# A minibinder at the tryptophan end of a CoA-binding protein

The target chain, from a bacterial CoA-binding protein, ends in a tryptophan. Its broad indole ring offers a surface for a binder's side chains, and its backbone offers partners for hydrogen bonds. A 66-residue minibinder with three helices is modelled against it. All structures and binding outcomes here are computed predictions, and none is a measurement.

Target sequence: MNPTEYGLIAVVGVSDNASKYGYKIFRDLLKAGYPVKGVNPKGGFVLGNRLYPSLDEIEKRPDLVITVIPPDATVAVIEQCNKLGIKTVWMQPGSESPAALKKAKLYGIKTVTACFMVQKGVW

Starting binder: QRPDFERMSEAELEAYFIRFLLRRLGAKSEAQARAVLERYVRLQGLSSEEALREFVRDFVDDVLAR

The two are predicted to dock like this:
């Protein structure tokens, strides 16, 4: 496995609740050695890692964004990705919306609506 | 439609989760889905039917609740 294959990954929707999909994704990207930052508007810490309140507070621009948030919040993330020049967004199952997909297409942002962990063989 | 996880055998839980990986999470083949299940079971120490049931129920419910 090449840990830098996808560049810096940002996971939007990381929870400190271990039963949650976003926690599992973040934990298992860390365990696999990927460079990853977690985003949660509340901030906080998960597994000894600071969570950033927003994508723009991550010092290095992420190369890939994974969303694991409610669909109604995903449009705002797409808008922020456009502002920051982020070109690839993976919407986990349950995070996609027609509005977010339409906005991403307008901005030329590549989207995938599937589980990154499953499709890329991290799990 | 959410199945009744409490009535499912271990084999039924595994078969359901394999289909969930294929249909909802984007696994590319049944073989890949099986490998994911086997790896995740091993990593999480899911050594009993009850542990597997709880894992599958919680995971599926979290994904579908969004």
């Amino acid at each position: 496995m090449n840990p830098t294959e996808y560049g810096l990954i940002a996971v939007v929707g990381v929870s400190d609740n271990a039963s949650k999909y976003g926690y599992k994704i973040f934990r298992d990207l860390l365990k696999a050695g990927y460079p990853v930052k977690g985003v949660n508007p509340k901030g906080g810490f998960v597994l000894g890692n600071r969570l950033y309140p927003s994508l723009d507070e991550i010092e290095k621009r992420p190369d890939l964004v994974i969303t694991v948030i409610p669909p109604d919040a995903t449009v705002a993330v797409i808008e922020q990705c456009n502002k920051l020049g982020i070109k690839t967004v993976w919407m986990q199952p349950g995070s996609e919306s027609p509005a977010a997909l339409k906005k991403a297409k307008l901005y030329g942002i590549k989207t995938v609506t599937a589980c990154f962990m499953v499709q890329k063989g991290v799990w | 439609q959410r199945p009744d996880f409490e009535r499912m055998s271990e084999a039924e839980l595994e078969a359901y989760f394999i289909r969930f990986l294929l249909r909802r999470l984007g696994a590319k083949s049944e073989a890949q889905a099986r490998a994911v299940l086997e790896r995740y079971v091993r990593l999480q120490g899911l050594s009993s039917e009850e542990a597997l049931r709880e894992f599958v129920r919680d995971f599926v419910d979290d994904v579908l609740a969004r």

In the starting model, binder residues V36, R39, Y40 and F59 surround that tryptophan, W123. The end of helix 1 lies against the target's P93, C115 and V118, while helix 3 reaches its K20 and Y21. Each variant is made from, and compared with, the working design, meaning the best so far.

## The loop after helix 1 and the terminal tryptophan

The first variant, G26T, scores below the starting design. Binder G26 sits in the loop after helix 1, where its backbone hydrogen-bonds to target Q119. With threonine, the binder has no reliably predicted placement. Glycine allows backbone angles that a branched residue adopts poorly, so the turn may depend on that freedom.

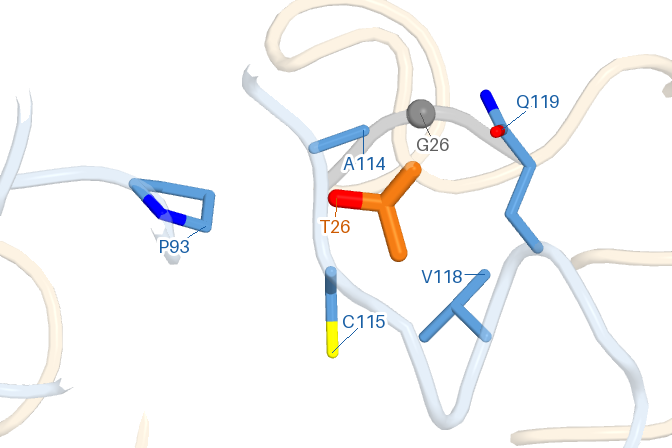
G26T laid onto the earlier design's pose near C115, V118 and Q119, with the old side chain gray, the new one orange and target residues blue. These views use one predicted model apiece and draw its polar contacts as dashes; some don't hold up in repeat predictions, and the text doesn't count them.

R39G, in helix 2, is also predicted to bind worse. The arginine lies against target W123 and hydrogen-bonds to its backbone. Glycine has no side chain for either role and tends to destabilize helices, and either effect could explain why the modelled complex becomes uncertain.

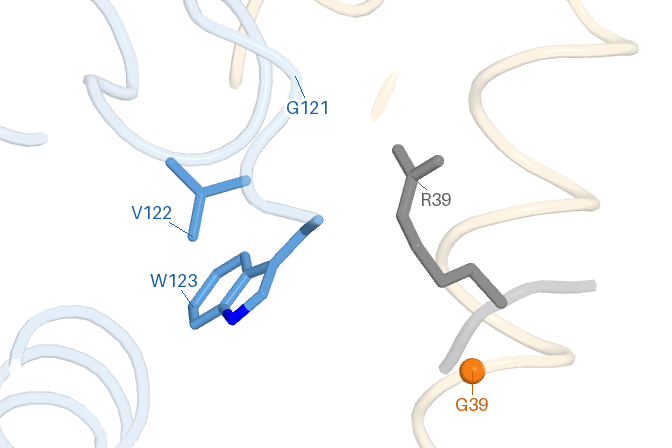
R39G beside target G121, V122 and W123.

Combining F59Y and D62N in helix 3 gives a variant that scores below the starting design. Binder F59 rests on W123, while D62 forms a salt bridge with target K20 and a hydrogen bond to the backbone of Y21. One edit adds a hydroxyl to a nonpolar contact and the other removes a charge. No dependable pose emerges, and the two effects cannot be separated.

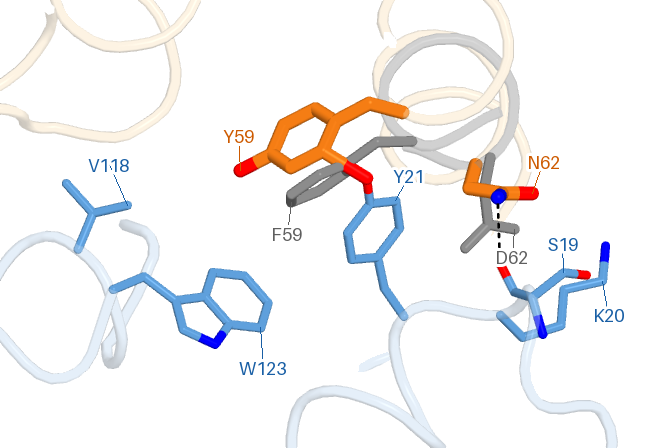
F59Y and D62N near target K20, Y21 and W123.

## The patch around P93 and its polar borders

L25M, at the end of helix 1, is predicted to bind better and becomes the working design. The leucine contacts target P93, C115 and V118. Methionine retains P93 and C115, along with a hydrogen bond between its backbone and that of C115, but exchanges V118 for Y21. Its longer, unbranched side chain probably reaches the tyrosine ring more easily.

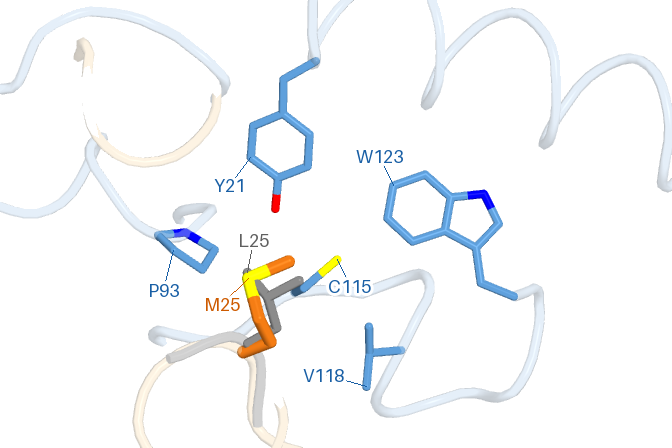
L25M among target Y21, P93, C115 and V118.

The next variant pairs D62E with R66K and scores below the working design. Glutamate still meets target K20 and Y21 and keeps the hydrogen bond to the Y21 backbone, but the salt bridge with K20 disappears. At the binder's tail, R66 lies against target G94, whereas lysine only grazes P71 and G94. Both edits conserve charge, which suggests that length or shape matters at one or both positions.

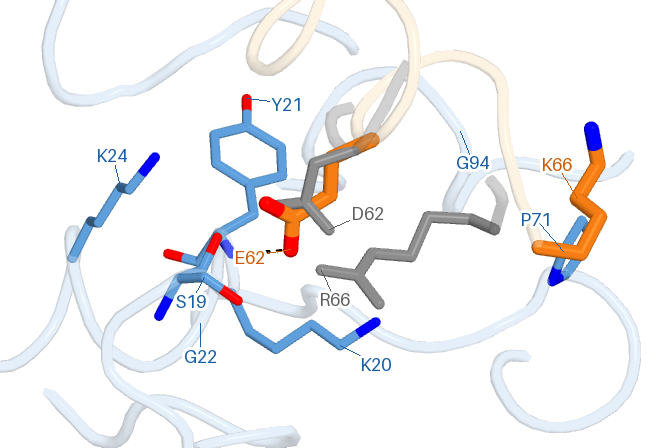
D62E and R66K with target K20, Y21, P71 and G94.

With R39V, the design is predicted to bind far worse. In the working design, this arginine covers part of W123 and hydrogen-bonds to the backbone of target V122. The valine variant yields no trustworthy arrangement. Since glycine also fares poorly, the position seems to need reach or a polar tip, although both replacements are also weaker helix formers than arginine.

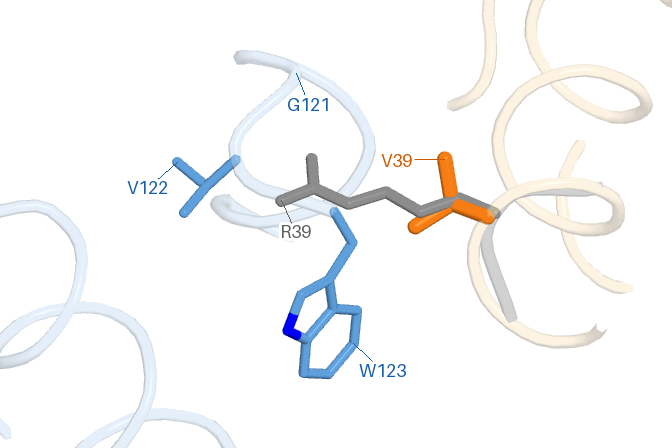
R39V laid onto the earlier design's pose beside target G121, V122 and W123.

M25V likewise scores far below the working design. Methionine spans target Y21, P93 and C115, and with valine the binder's placement is unresolved. Leucine and methionine both extend farther from the backbone, so valine is probably too short for this patch, and its early branching may crowd the end of the helix.

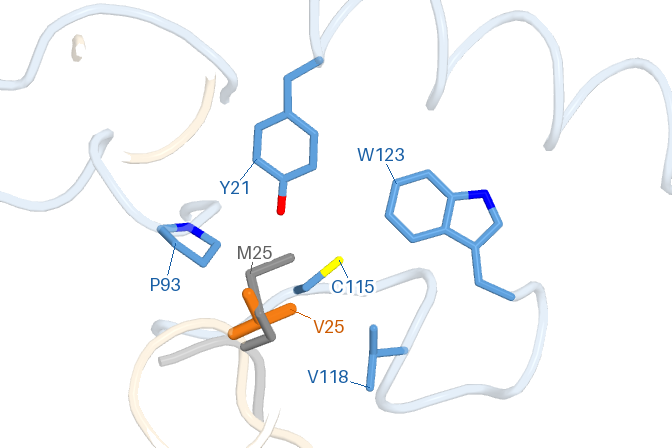
M25V facing target Y21, P93 and C115.

Together, R24E and L52M score about level with the working design, which stays as it is. Binder R24, in helix 1, contacts target P93 and forms a salt bridge with E96. Glutamate loses that bridge and only brushes P93. Position 52, in helix 3, has no consistent target contact with either residue. Binder Y40 gains a hydrogen bond to target R27, which might offset the loss.

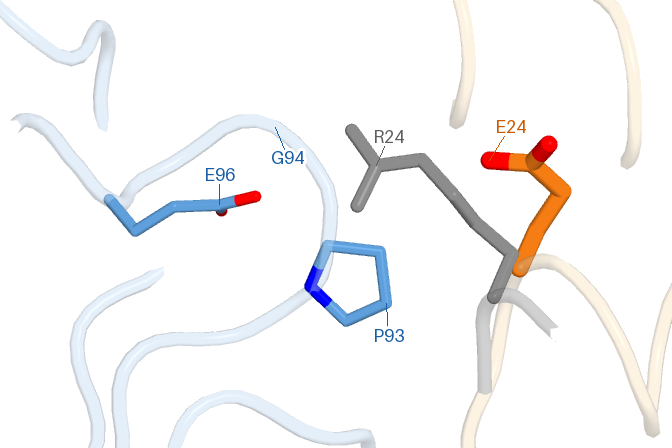
R24E near target P93, G94 and E96.

The double edit R24F and M25F is predicted to bind far worse, and no credible pose is found. It removes the arginine's pairing with target E96 and puts a rigid ring where methionine fits against Y21, P93 and C115. Crowding is a plausible cause, though neither phenylalanine is tested alone.

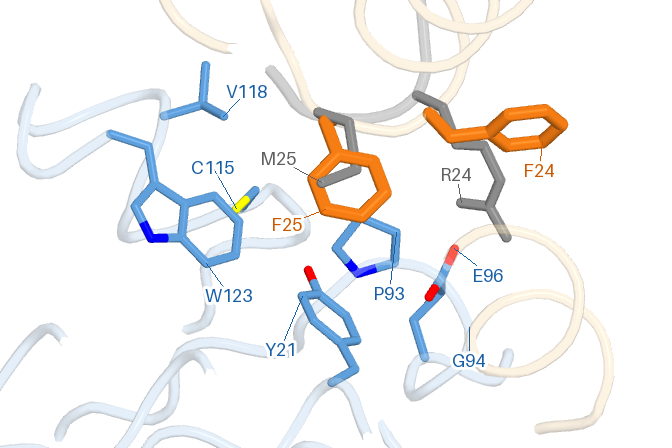
R24F and M25F beside target Y21, P93, E96 and C115.

## Side chains facing W123 and Y21

F59R scores far below the working design. The binder's phenylalanine presents a nonpolar face to W123, and with arginine the complex is no longer predicted with confidence. Arginine can lie against tryptophan, as binder R39 does, but at position 59 its charge may be poorly solvated or repelled by nearby target K24.

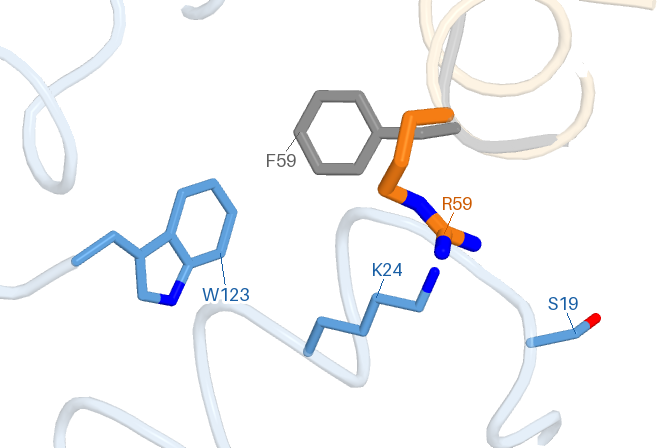
F59R laid onto the earlier design's pose near target S19, K24 and W123.

One turn along helix 3, V63L is predicted to bind worse. Both residues touch target Y21 and P93, but with leucine, binder D62 no longer rests against Y21. The different branching may displace the helix enough to disturb this neighbor.

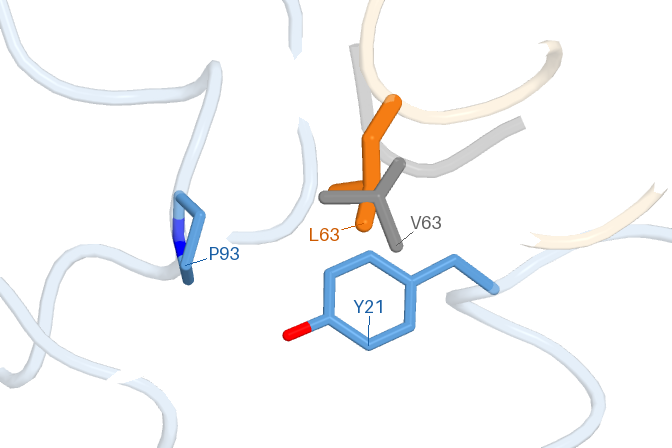
V63L against target Y21 and P93.

In helix 2, V36T scores below the working design. Threonine keeps valine's contact with W123 and adds a hydrogen bond to its backbone. Elsewhere, however, binder D62 loses its salt bridge with target K20, and binder R66 leaves G94. The new bond may favor a shifted pose, and a hydroxyl is costly to strip of water beside a nonpolar ring.

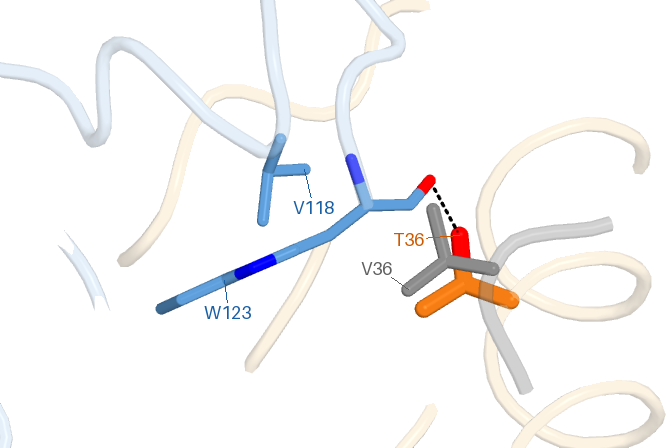
V36T beside target V118 and W123.

Y40L, another turn along helix 2, is predicted to bind far better and is carried forward. Tyrosine and leucine both contact W123, so the visible differences lie elsewhere. Binder V36 now reaches target V118, F55 meets K24, and D58 meets S19. In exchange, binder M25 loses its backbone bond to C115, K28 leaves Q119, and D62 stops resting against Y21. The smaller side chain appears to let the helices settle differently around the tryptophan.

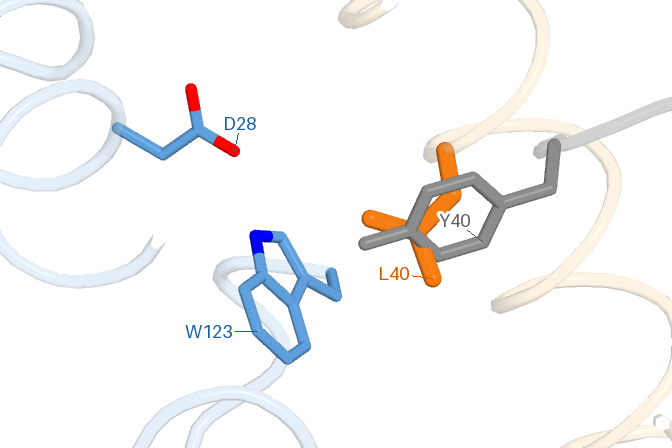
Y40L with target D28 and W123.

## Along the target helix from Y21 to K31

F55L, in helix 3, scores below the new working design. The phenylalanine lies against target K24, which leucine hardly reaches. Lysine has a long hydrocarbon stem beneath its charge, and an aromatic ring probably covers it more effectively.

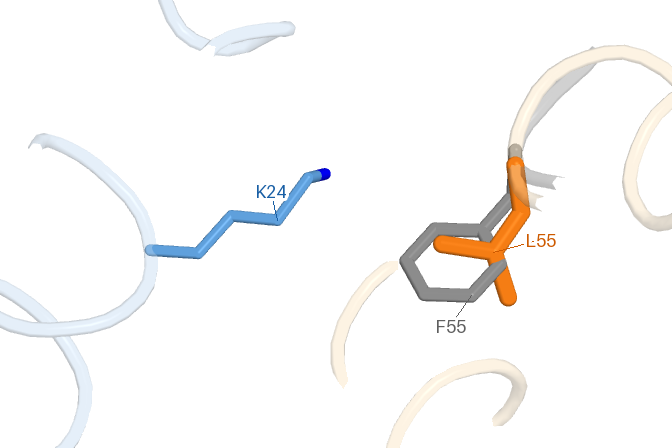
F55L next to target K24.

Back on binder helix 1, R24E is now tried alone and is predicted to bind worse. Arginine and glutamate both merely skim target P93 in this pose, and binder R39 gains a hydrogen bond to the W123 backbone, so the contacts do not explain the decline. Longer-range repulsion from target E96 is possible. The earlier neutral result came with L52M and before Y40L, so the cost may depend on context.

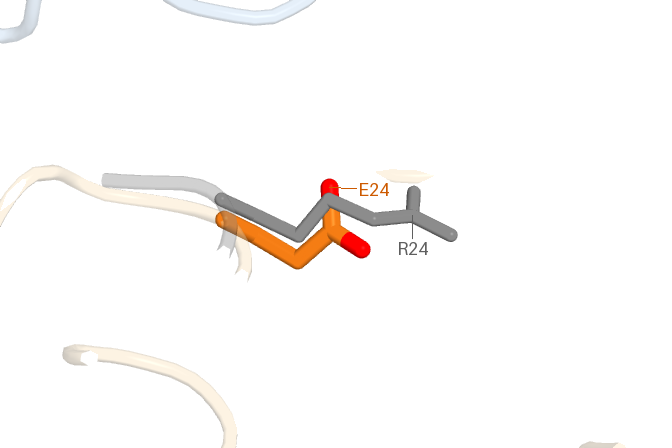
R24E, with no target residue close enough to be drawn.

A variant carrying F59M and V63I scores above the working design and replaces it. F59 at this stage touches target Y21, K24 and W123, and methionine keeps Y21 and W123. Isoleucine contacts Y21 and P93, as valine does. Binder M25 recovers its backbone bond to C115, and R39 hydrogen-bonds to the W123 backbone. A flexible side chain beside a slightly larger branched one may fit more closely, but neither edit can claim the gain alone.

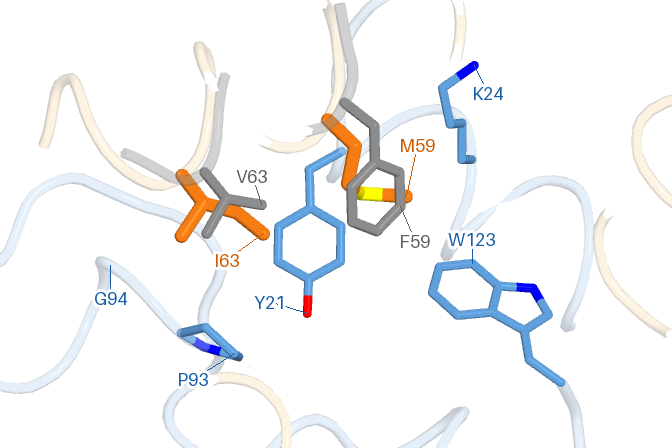
F59M and V63I among target Y21, K24, P93 and W123.

The reversal L40Y is predicted to bind worse. Either residue meets W123, but with tyrosine, binder F55 loses target K24, while R39 gains a hydrogen bond to the backbone of G121. The F55 contact thus accompanies leucine in both comparisons, supporting the idea that the bulkier ring keeps helix 3 from settling against the target.

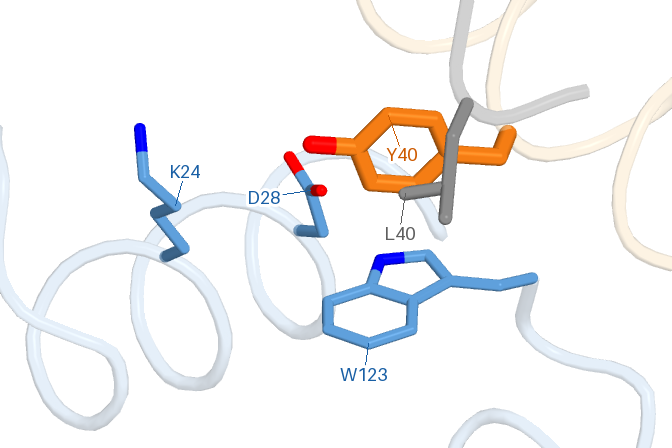
L40Y near target K24, D28 and W123.

I63L also scores below the working design. The contacts with target Y21 and P93 persist and offer no explanation. Leucine has now ranked behind both valine and isoleucine, suggesting that this position suits a side chain branched at its first carbon.

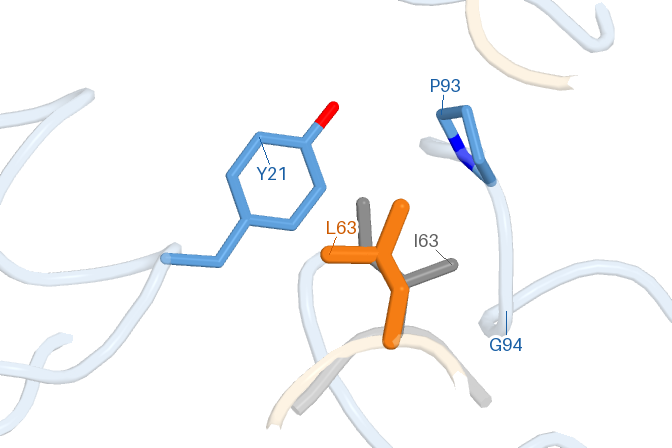
I63L beside target Y21, P93 and G94.

Q44W, in helix 2, is predicted to bind better and is kept. Glutamine hydrogen-bonds to target R27 and D28. Tryptophan still bonds to D28 and also spreads across Y23, K24, R27 and D28. Binder L43 gains a backbone hydrogen bond to R27 and a contact with K31, while M59 shifts from Y21 to K24. The indole probably suits this charged helix because it can cover the lysine and arginine stems while still donating a hydrogen bond.

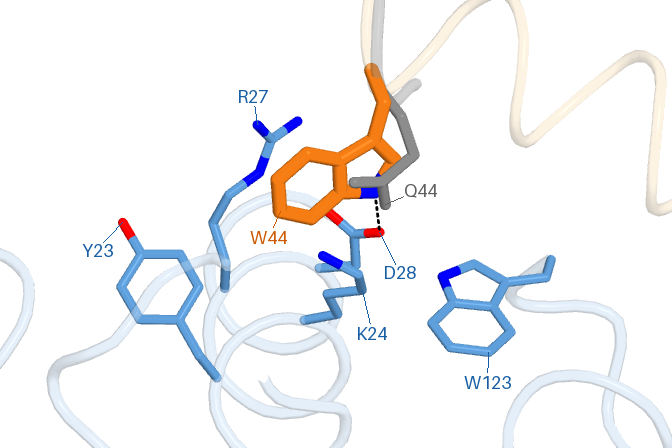
Q44W against target Y23, K24, R27 and D28.

## What the target wants

The best design carries L25M, Y40L, Q44W, F59M and V63I. It scores far above the start, and its interface is predicted with confidence.

Final binder: QRPDFERMSEAELEAYFIRFLLRRMGAKSEAQARAVLERLVRLWGLSSEEALREFVRDMVDDILAR

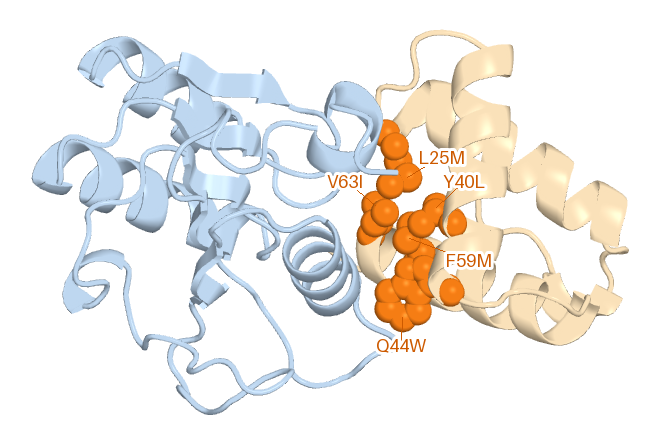
The whole final complex, with the target pale blue, the binder pale orange and side chains that differ from the start as orange spheres.

Around target W123, the predictions favor nonpolar side chains of moderate size: valine at binder position 36, leucine at 40 and methionine at 59, the last tested only together with isoleucine at 63. The long arginine at 39 completes this enclosure. For the patch formed by target Y21, P93 and C115, they favor methionine at 25 and isoleucine or valine at 63, with glycine at 26 beside target Q119.

Along the target helix bearing K24 and R27, the favored residues are aromatic, with tryptophan at binder position 44 and phenylalanine at 55. At the edges, the final model pairs binder D62 with target K20 and binder R24 with target E96, and places binder R66 against I69 and G94. The evidence for D62 and R66 comes only from paired edits, and that for R24 is mixed.

The predictions argue against short residues at binder positions 25 and 39, threonine at 26 or 36, tyrosine at 40, arginine at 59, and leucine at 55 or 63. They favor side chains that fit their own patch while leaving neighboring contacts in place, even over ones that add a hydrogen bond.